A minibinder against a metallo-beta-lactamase domain protein

The target was a metallo-beta-lactamase domain-containing protein from a Candidatus Rokubacteria bacterium. Its site was a surface of strands, flanked by loops and helices, that offered aromatic side chains and open backbone to an 83-residue minibinder.

Target sequence: MTVQGLYALQNGFMGAQRSLLFYGDYSEARTQIPITCYLVRTSDAVILFDTGVAPRAVPGLLRNDPFARFTDADLLVHRLDTLDLQPANVDLVVISHLHYDHAGGAALFAESELVVQKDEYAYAQYPAQFFAPFYYRCRG

Starting binder: MNRAVVSVEGDTLTLRITKNGKTRTLRADVDNLRQLFQIVSAIDELFIAAVQRHPERADEIGAEPISELQARLSRWLDEPDDS

Predicted starting complex, target first:
């Protein structure tokens, strides 16, 4: 098995509180963040990390979140199409959280194997630095 | 100089981040979901930080191969934040 590509798939924008994003930031201020899925193409499989926001949830997101931006180009199906992929071509879906901006599009991948990370992650003051990744586990 | 390099060696992805003369390396075998997720999460953190400083960068991303992602990460790391 060899890696053939790594892709970032933009799936719109939403608001988030800065203190939840950046180590050492205690601001209550909200900011706009991208909703991004990641795709790894290998010689044997197509792996998708997260599924973004369900298309049917987009109107509510746009009404309720002043930072939200979402256009037809942000649809995950459209992003996959630009790579000559359809949802059925995705073999494995890995979901980091069961929140709507990570798991919302999961229904598009009914034929994929689904892995949901269960997390004993303690909320930690990890810096928004290159060297403090979050760990997620699947119960085997 | 500062840079981020995503490289592929057979079944291994490597993210090397050099900032202020210090290098950190994350490696993932493609069949190890935990290691893959660790790399993907590190890339996402860099992207979120860059969008915060320059919101227009997110409009340039749609679906990007490794070479374009590497170039973006390197540009982000060379930009001053408080230095």
């Amino acid at each position: 098995m060899t890696v053939q590509g790594l892709y970032a798939l933009q799936n719109g924008f939403m608001g988030a509180q800065r203190s939840l994003l950046f180590y050492g930031d205690y601001s209550e201020a909200r900011t706009q963040i991208p909703i991004t899925c990641y795709l790894v193409r290998t010689s044997d499989a197509v792996i998708l990390f997260d599924t973004g926001v369900a298309p049917r949830a987009v109107p509510g997101l746009l009404r309720n979140d002043p930072f939200a931006r979402f256009t037809d180009a942000d649809l995950l199906v459209h992003r996959l199409d630009t790579l000559d992929l359809q949802p059925a071509n995705v073999d494995l879906v890995v979901i980091s959280h069961l929140h709507y901006d990570h798991a919302g599009g999961a229904a598009l991948f009914a034929e994929s194997e689904l892995v949901v990370q269960k997390d004993e992650y303690a909320y930690a003051q990890y810096p928004a630095q290159f060297f403090a990744p979050f760990y997620y586990r699947c119960r085997g | 100089m500062n840079r981020a390099v995503v490289s592929v060696e057979g079944d291994t992805l490597t993210l090397r981040i050099t900032k202020n003369g210090k290098t950190r390396t994350l490696r993932a075998d493609v069949d190890n979901l935990r290691q893959l997720f660790q790399i993907v999460s590190a890339i996402d953190e860099l992207f979120i930080a860059a969008v915060q400083r320059h919101p227009e960068r997110a409009d340039e991303i749609g679906a990007e191969p490794i070479s374009e992602l590497q170039a973006r990460l390197s540009r982000w790391l060379d930009e001053p934040d408080d230095s």

All structures and outcomes here were computed, with each verdict resting on a predicted interface and none on an experiment. Each variant was built on and compared with the best design so far, the incumbent. Swapped residues always belong to the binder.

The first variant combined Ile17→Leu, Arg24→Lys and Phe37→Met. Ile17 had rested on target Phe131, Arg24 had no stable partner, and Phe37, in the first helix, lay against target Phe49 and Ser96. Predicted binding was essentially unchanged, and the starting design remained the incumbent. Leu17 lost its contact, while Met37 kept both partners and added target Val94, suggesting that this patch did not require a ring.

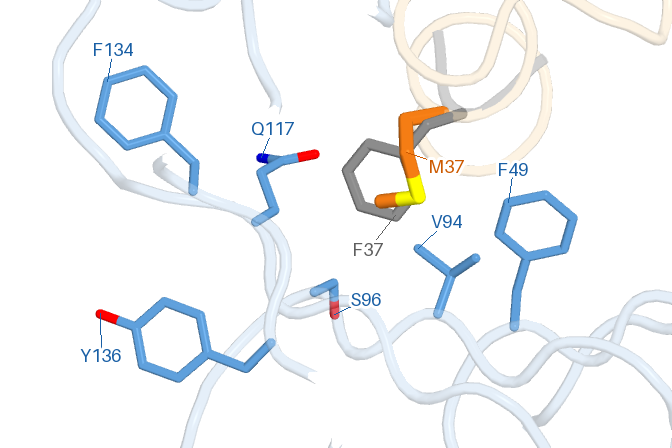
Phe37→Met near target Phe49, Val94 and Ser96, with the old side chain gray, the new one orange and target residues blue. These views use one predicted model apiece and draw its polar contacts as dashes; some don't hold up in repeat predictions, and the text doesn't count them.

Glu45→Val, Leu46→Asp and Phe47→Leu altered the same helix, where the old residues had grazed target Gln129, leaned on target Phe130 and covered target Pro34, respectively. Predicted affinity was much lower. The binder shifted, Val45 and Asp46 found no partners, and Leu47 met target Pro34 and Thr36. A carboxylate was probably a poor substitute for leucine beside an aromatic ring.

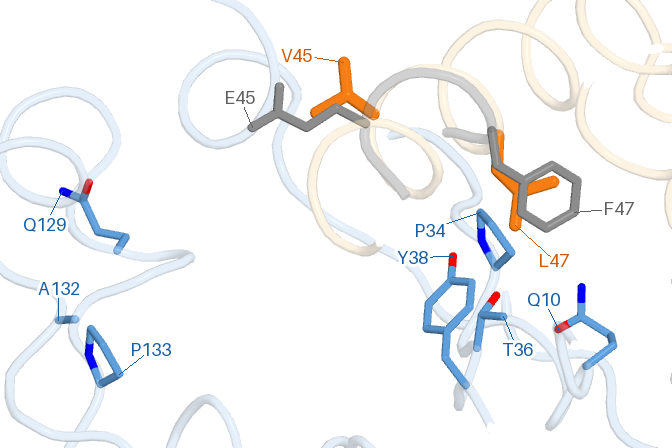
Phe47→Leu and Glu45→Val with target Pro34, Thr36 and Gln129.

Leu36→Ile, Ile61→Tyr and Pro65→Ile replaced residues touching target Phe49, Gln10 and Tyr7, in that order. The variant was predicted to bind far more weakly. It had no reliable placement on the target, so contacts could not identify the cause, though losing proline may have loosened the binder's short fourth strand.

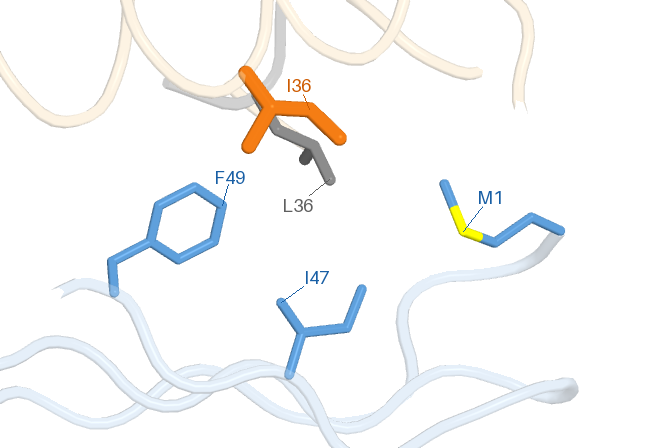
Leu36→Ile near target Met1, Ile47 and Phe49.

The next variant carried Val8→Phe, Gly10→Val and Ala49→Leu. Val8 had packed against target Val3, Gly10 had hydrogen-bonded to that residue backbone to backbone, and Ala49 had brushed target Phe22. These swaps were predicted to diminish binding greatly. Leu49 settled against Phe22, but the binder moved and positions 8 and 10 disengaged, perhaps because larger side chains could not fit beside Val3.

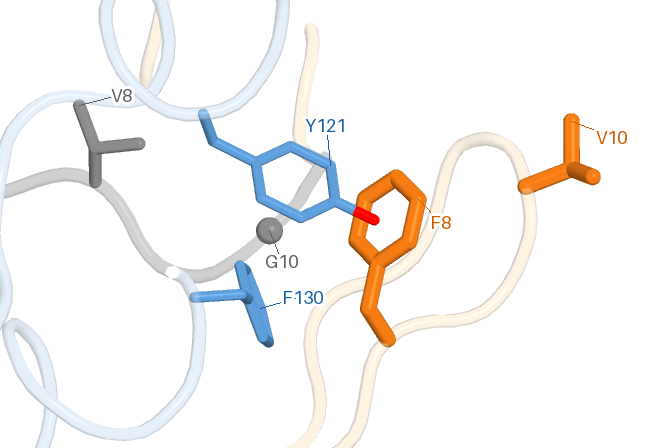
Val8→Phe and Gly10→Val with target Tyr121 and Phe130, the old binder laid onto the new pose.

Gly10→Asn, Ile17→Asp and Val30→Tyr changed the backbone partner of target Val3, the neighbor of target Phe131, and a helix residue nestled among target Met1, Val3 and Thr42. Predicted binding was reduced. In a shifted pose, Asn10 and Asp17 had no lasting contacts and Tyr30 only skimmed target Gln129. Tyrosine may have been too large for valine's niche.

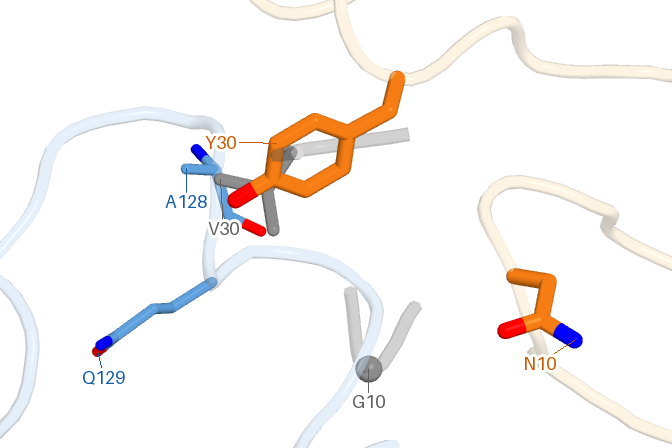
Val30→Tyr and Gly10→Asn with target Ala128 and Gln129, the old binder laid onto the new pose.

Ile17→Met came with Arg34→Asn and Ala42→Leu. Of the old residues, only Ile17 had a steady contact, with target Phe131. Predicted affinity was lower. Asn34 reached target Pro133 and hydrogen-bonded to target Tyr135, while Met17 and Leu42 stayed unengaged and binder Ile61 left target Gln10. The contacts did not clearly explain the decline, and a new hydrogen bond had not prevented it.

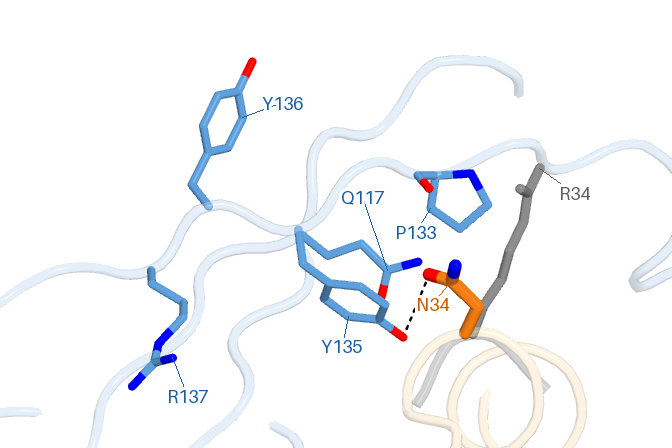
Arg34→Asn near target Pro133 and Tyr135.

Lys19→Ile and Pro65→Val replaced a lysine at the fringe of target Phe130 and the proline on target Tyr7. The pair was predicted to bind much more weakly, and no dependable pose emerged. Proline rings often stack well on aromatic faces, a fit that valine might not have reproduced, though the lysine swap could also have mattered.

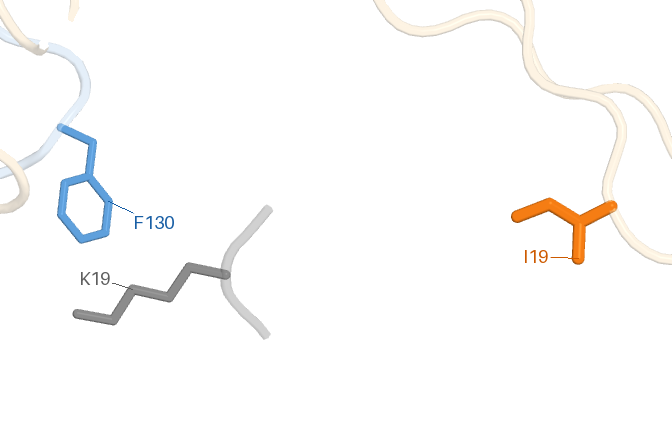
Lys19→Ile beside target Phe130, the variant laid onto the earlier design's pose.

Ser41→Val and Gly62→Ile changed a helix residue without a regular partner and a loop glycine whose backbone hydrogen-bonded to that of target Gln10. Predicted binding was sharply reduced. The binder's position became uncertain, plausibly because branched isoleucine could not adopt the conformation or close approach that glycine allowed.

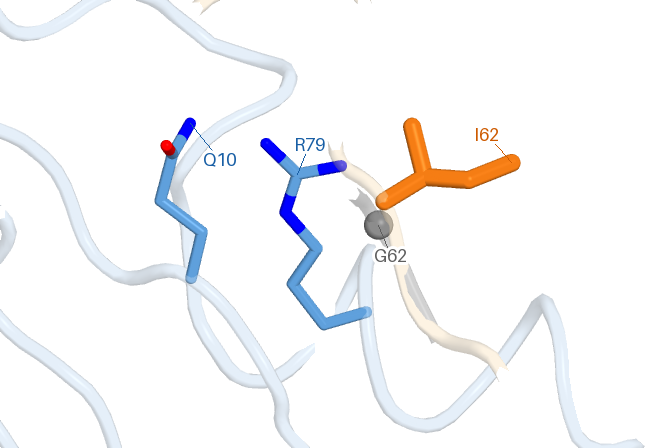
Gly62→Ile near target Gln10 and Arg79.

Another variant joined Asp11→Pro, Phe37→Ile and Phe47→Gln. Asp11 had lightly touched target Met1 and Thr2, Phe37 lay on target Phe49 and Ser96, and Phe47 on target Pro34. Predicted affinity stayed about level, so the incumbent stood. Pro11 remained peripheral, Ile37 packed against target Phe49 and Val94, and Gln47 kept Pro34 while hydrogen-bonding to target Thr36. Neither ring seemed indispensable.

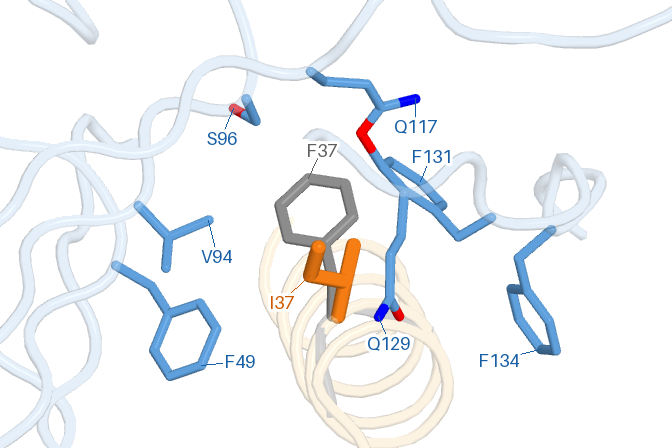
Phe37→Ile near target Phe49, Val94 and Ser96.

Leu13→Tyr, Glu45→Leu and Leu46→Phe replaced residues that sat on target Val3, skirted target Gln129 and pressed on target Phe130, respectively. Together they were predicted to diminish binding severely. No trustworthy complex was obtained, leaving crowding by the new rings as only a possible explanation.

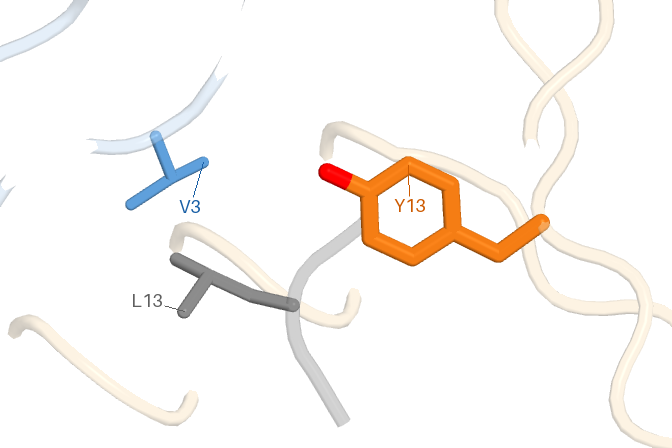
Leu13→Tyr beside target Val3, the variant laid onto the earlier design's pose.

Ile17→Val and Lys19→Leu, at residues near target Phe131 and Phe130, accompanied Asp44→Ser, at a residue that both packed against and hydrogen-bonded to target Tyr38. This variant was predicted to bind more weakly. Val17 and Leu19 made no consistent contacts, and Ser44 still touched Tyr38 but without the hydrogen bond, a loss that may have contributed.

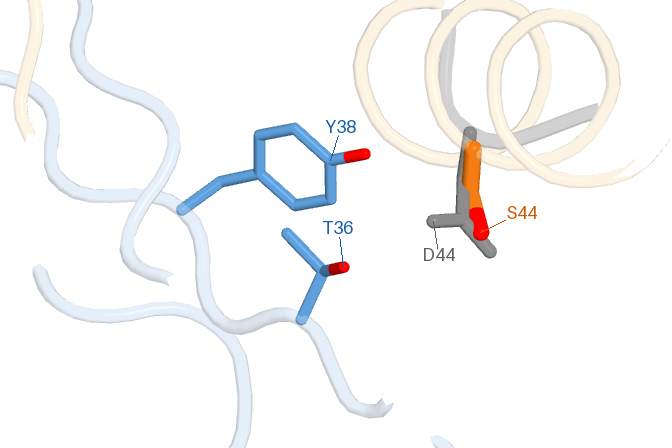
Asp44→Ser near target Thr36 and Tyr38.

Asp11→Tyr, Ile17→Thr and Ala63→Leu followed. Asp11 had bordered target Met1 and Thr2, Ile17 had met target Phe131, and Ala63, in the fourth strand, was tucked against target Leu83. Predicted affinity was far lower. With no credible pose the cause stayed open, although leucine may have overfilled the space between strand and target helix.

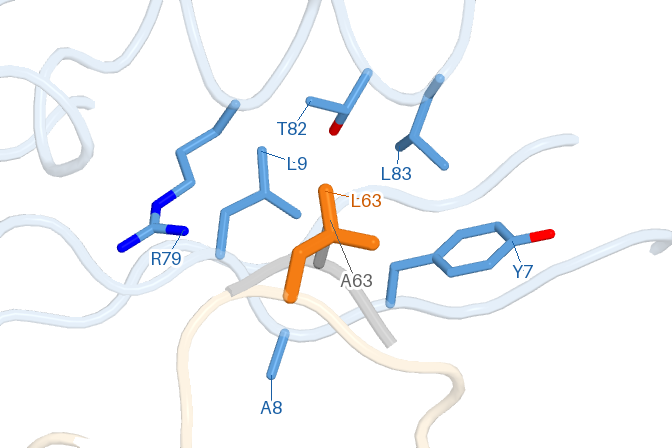
Ala63→Leu near target Arg79, Thr82 and Leu83.

Val40→Met, Ile43→Thr and Asp44→Thr changed helix residues that all touched target Tyr38, with Val40 also reaching target Phe49 and Asp44 supplying a hydrogen bond. Predicted binding was improved, and this variant became the incumbent. Met40 and Thr43 kept their packing partners, while the backbones of Met40 and Thr44, and the Thr44 side chain, hydrogen-bonded to Tyr38. The binder shifted, giving up contacts with target Val3 as its Ile17 moved onto target Leu92 and Glu113. A snugger fit around the tyrosine was a likely reason, though no single swap could be credited.

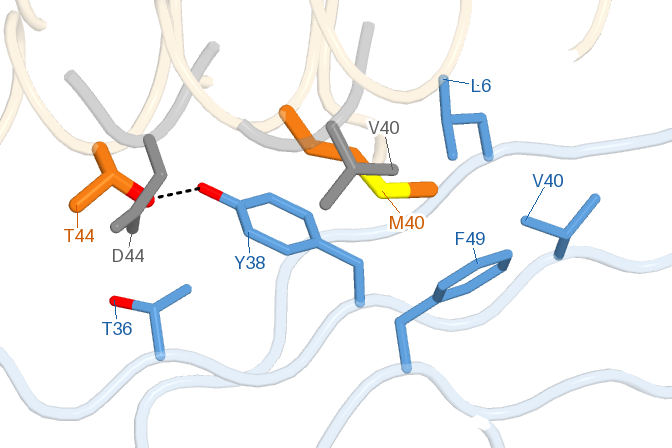
Val40→Met and Asp44→Thr with target Thr36, Tyr38 and Phe49.

On that background, Ala58→Val and Pro65→Met enlarged residues lying against target Phe13 and Tyr7. The variant was predicted to bind much more weakly and could not be placed with confidence. Every variant lacking Pro65 had now behaved this way, which implicated the proline, although it was never swapped alone.

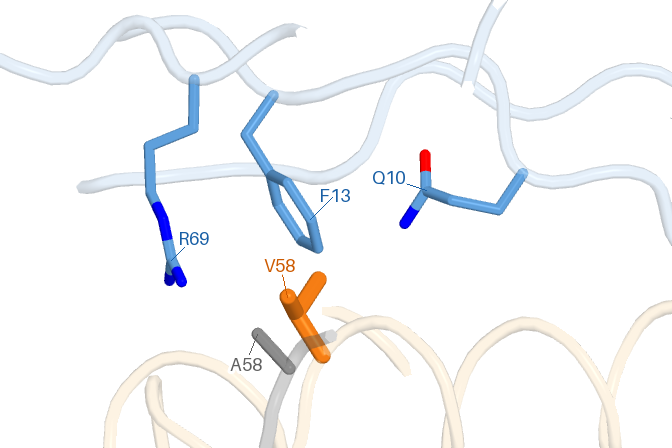
Ala58→Val near target Gln10, Phe13 and Arg69, the variant laid onto the earlier design's pose.

Glu64→Gln and Ile66→Val flanked that proline. Glu64 had paired its backbone with target Ala8, and Ile66 had done so with target Leu6 while packing against target Leu6, Tyr7, Ala8 and Tyr38. The swaps were predicted to boost binding and were carried forward in a new incumbent. All these contacts survived, Gln64 added a side-chain hydrogen bond to the Ala8 backbone, and a shift brought binder Ile39 onto Leu6. An amide can donate a hydrogen bond where a carboxylate cannot, and the smaller valine may have allowed closer seating.

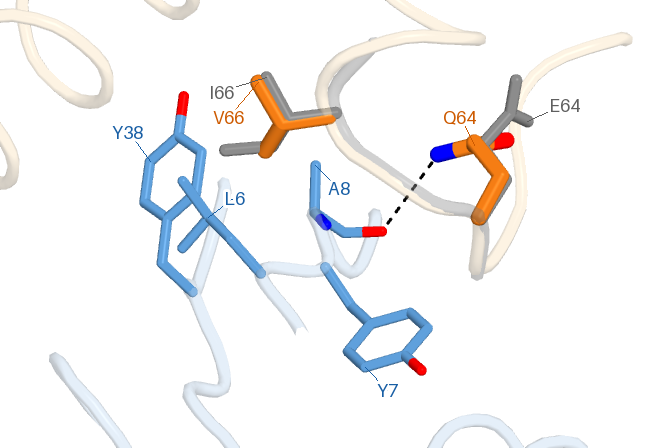
Ile66→Val and Glu64→Gln with target Leu6, Tyr7, Ala8 and Tyr38.

Asp11→Pro, Ile48→Thr and Gln52→Asn were then made together. Asp11 was by now unengaged, Ile48 covered target Phe22, Ile33 and Pro34, and Gln52 lay against target Phe22 and Thr31, hydrogen-bonding to Thr31 and the target's Gln32 backbone. Predicted affinity was lower, and the incumbent was kept. Pro11 stayed unengaged and Thr48 retained only Ile33. Asn52 kept Phe22 and the Thr31 bond and gained a bond to target Arg18, but lost Gln32, while binder Gln64 lost its side-chain bond. The shorter side chains probably covered this patch less well.

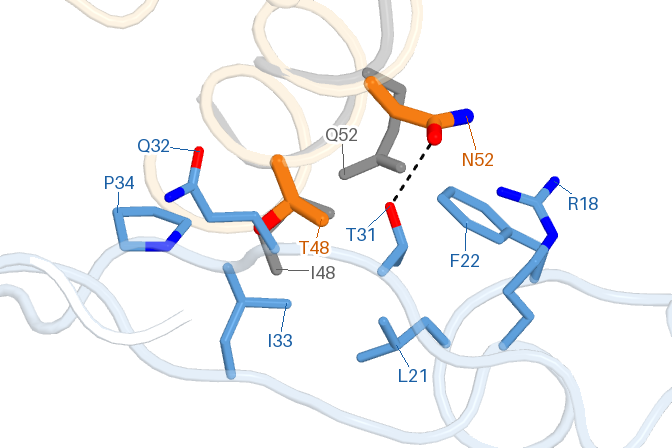
Gln52→Asn and Ile48→Thr with target Arg18, Phe22, Thr31, Gln32, Ile33 and Pro34.

The best design overall carried Val40→Met, Ile43→Thr, Asp44→Thr, Glu64→Gln and Ile66→Val. It had a confidently modelled interface and was predicted to bind far more tightly than the start.

Final binder: MNRAVVSVEGDTLTLRITKNGKTRTLRADVDNLRQLFQIMSATTELFIAAVQRHPERADEIGAQPVSELQARLSRWLDEPDDS

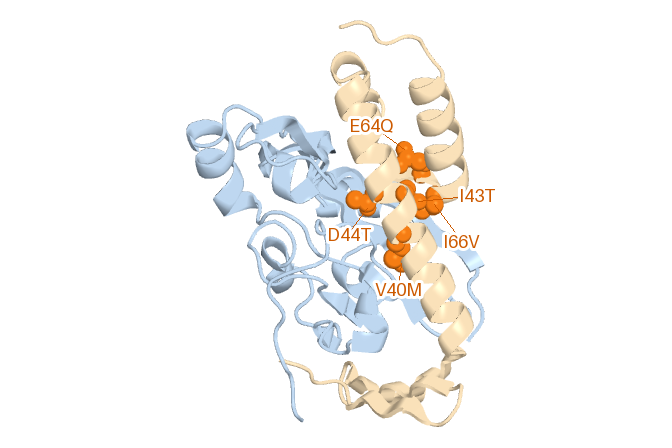
The whole final complex, with the target pale blue, the binder pale orange and side chains that differ from the start as orange spheres.

The predictions favored a binder that surrounded target Tyr38 with its first helix, combining a flexible hydrophobic side chain at position 40 with small hydroxyl-bearing ones at 43 and 44. Binder positions 36 and 37 supplied hydrophobic cover for target Leu6, Val40 and Phe49, and in the earlier pose 37 appeared to accept nonaromatic residues. Further along, the favored residues were a full-sized hydrophobe at 48 and a long amide at 52, facing target Phe22 and Thr31 through Pro34.

The predictions also favored backbone pairing with target Leu6, Ala8 and Gln10, supported by binder Gly62, a small Ala63, an amide at 64, Pro65 against target Tyr7 and a compact hydrophobe at 66. At the edges, binder Lys19 and Arg24 formed salt bridges with target Asp91, as binder Asp59 did with target Arg69. Although swaps were always tested in groups, the predictions argued against adding bulk at binder positions 58, 62 and 63, replacing Pro65, shortening 48 and 52, or giving up the hydrogen bonding to target Tyr38.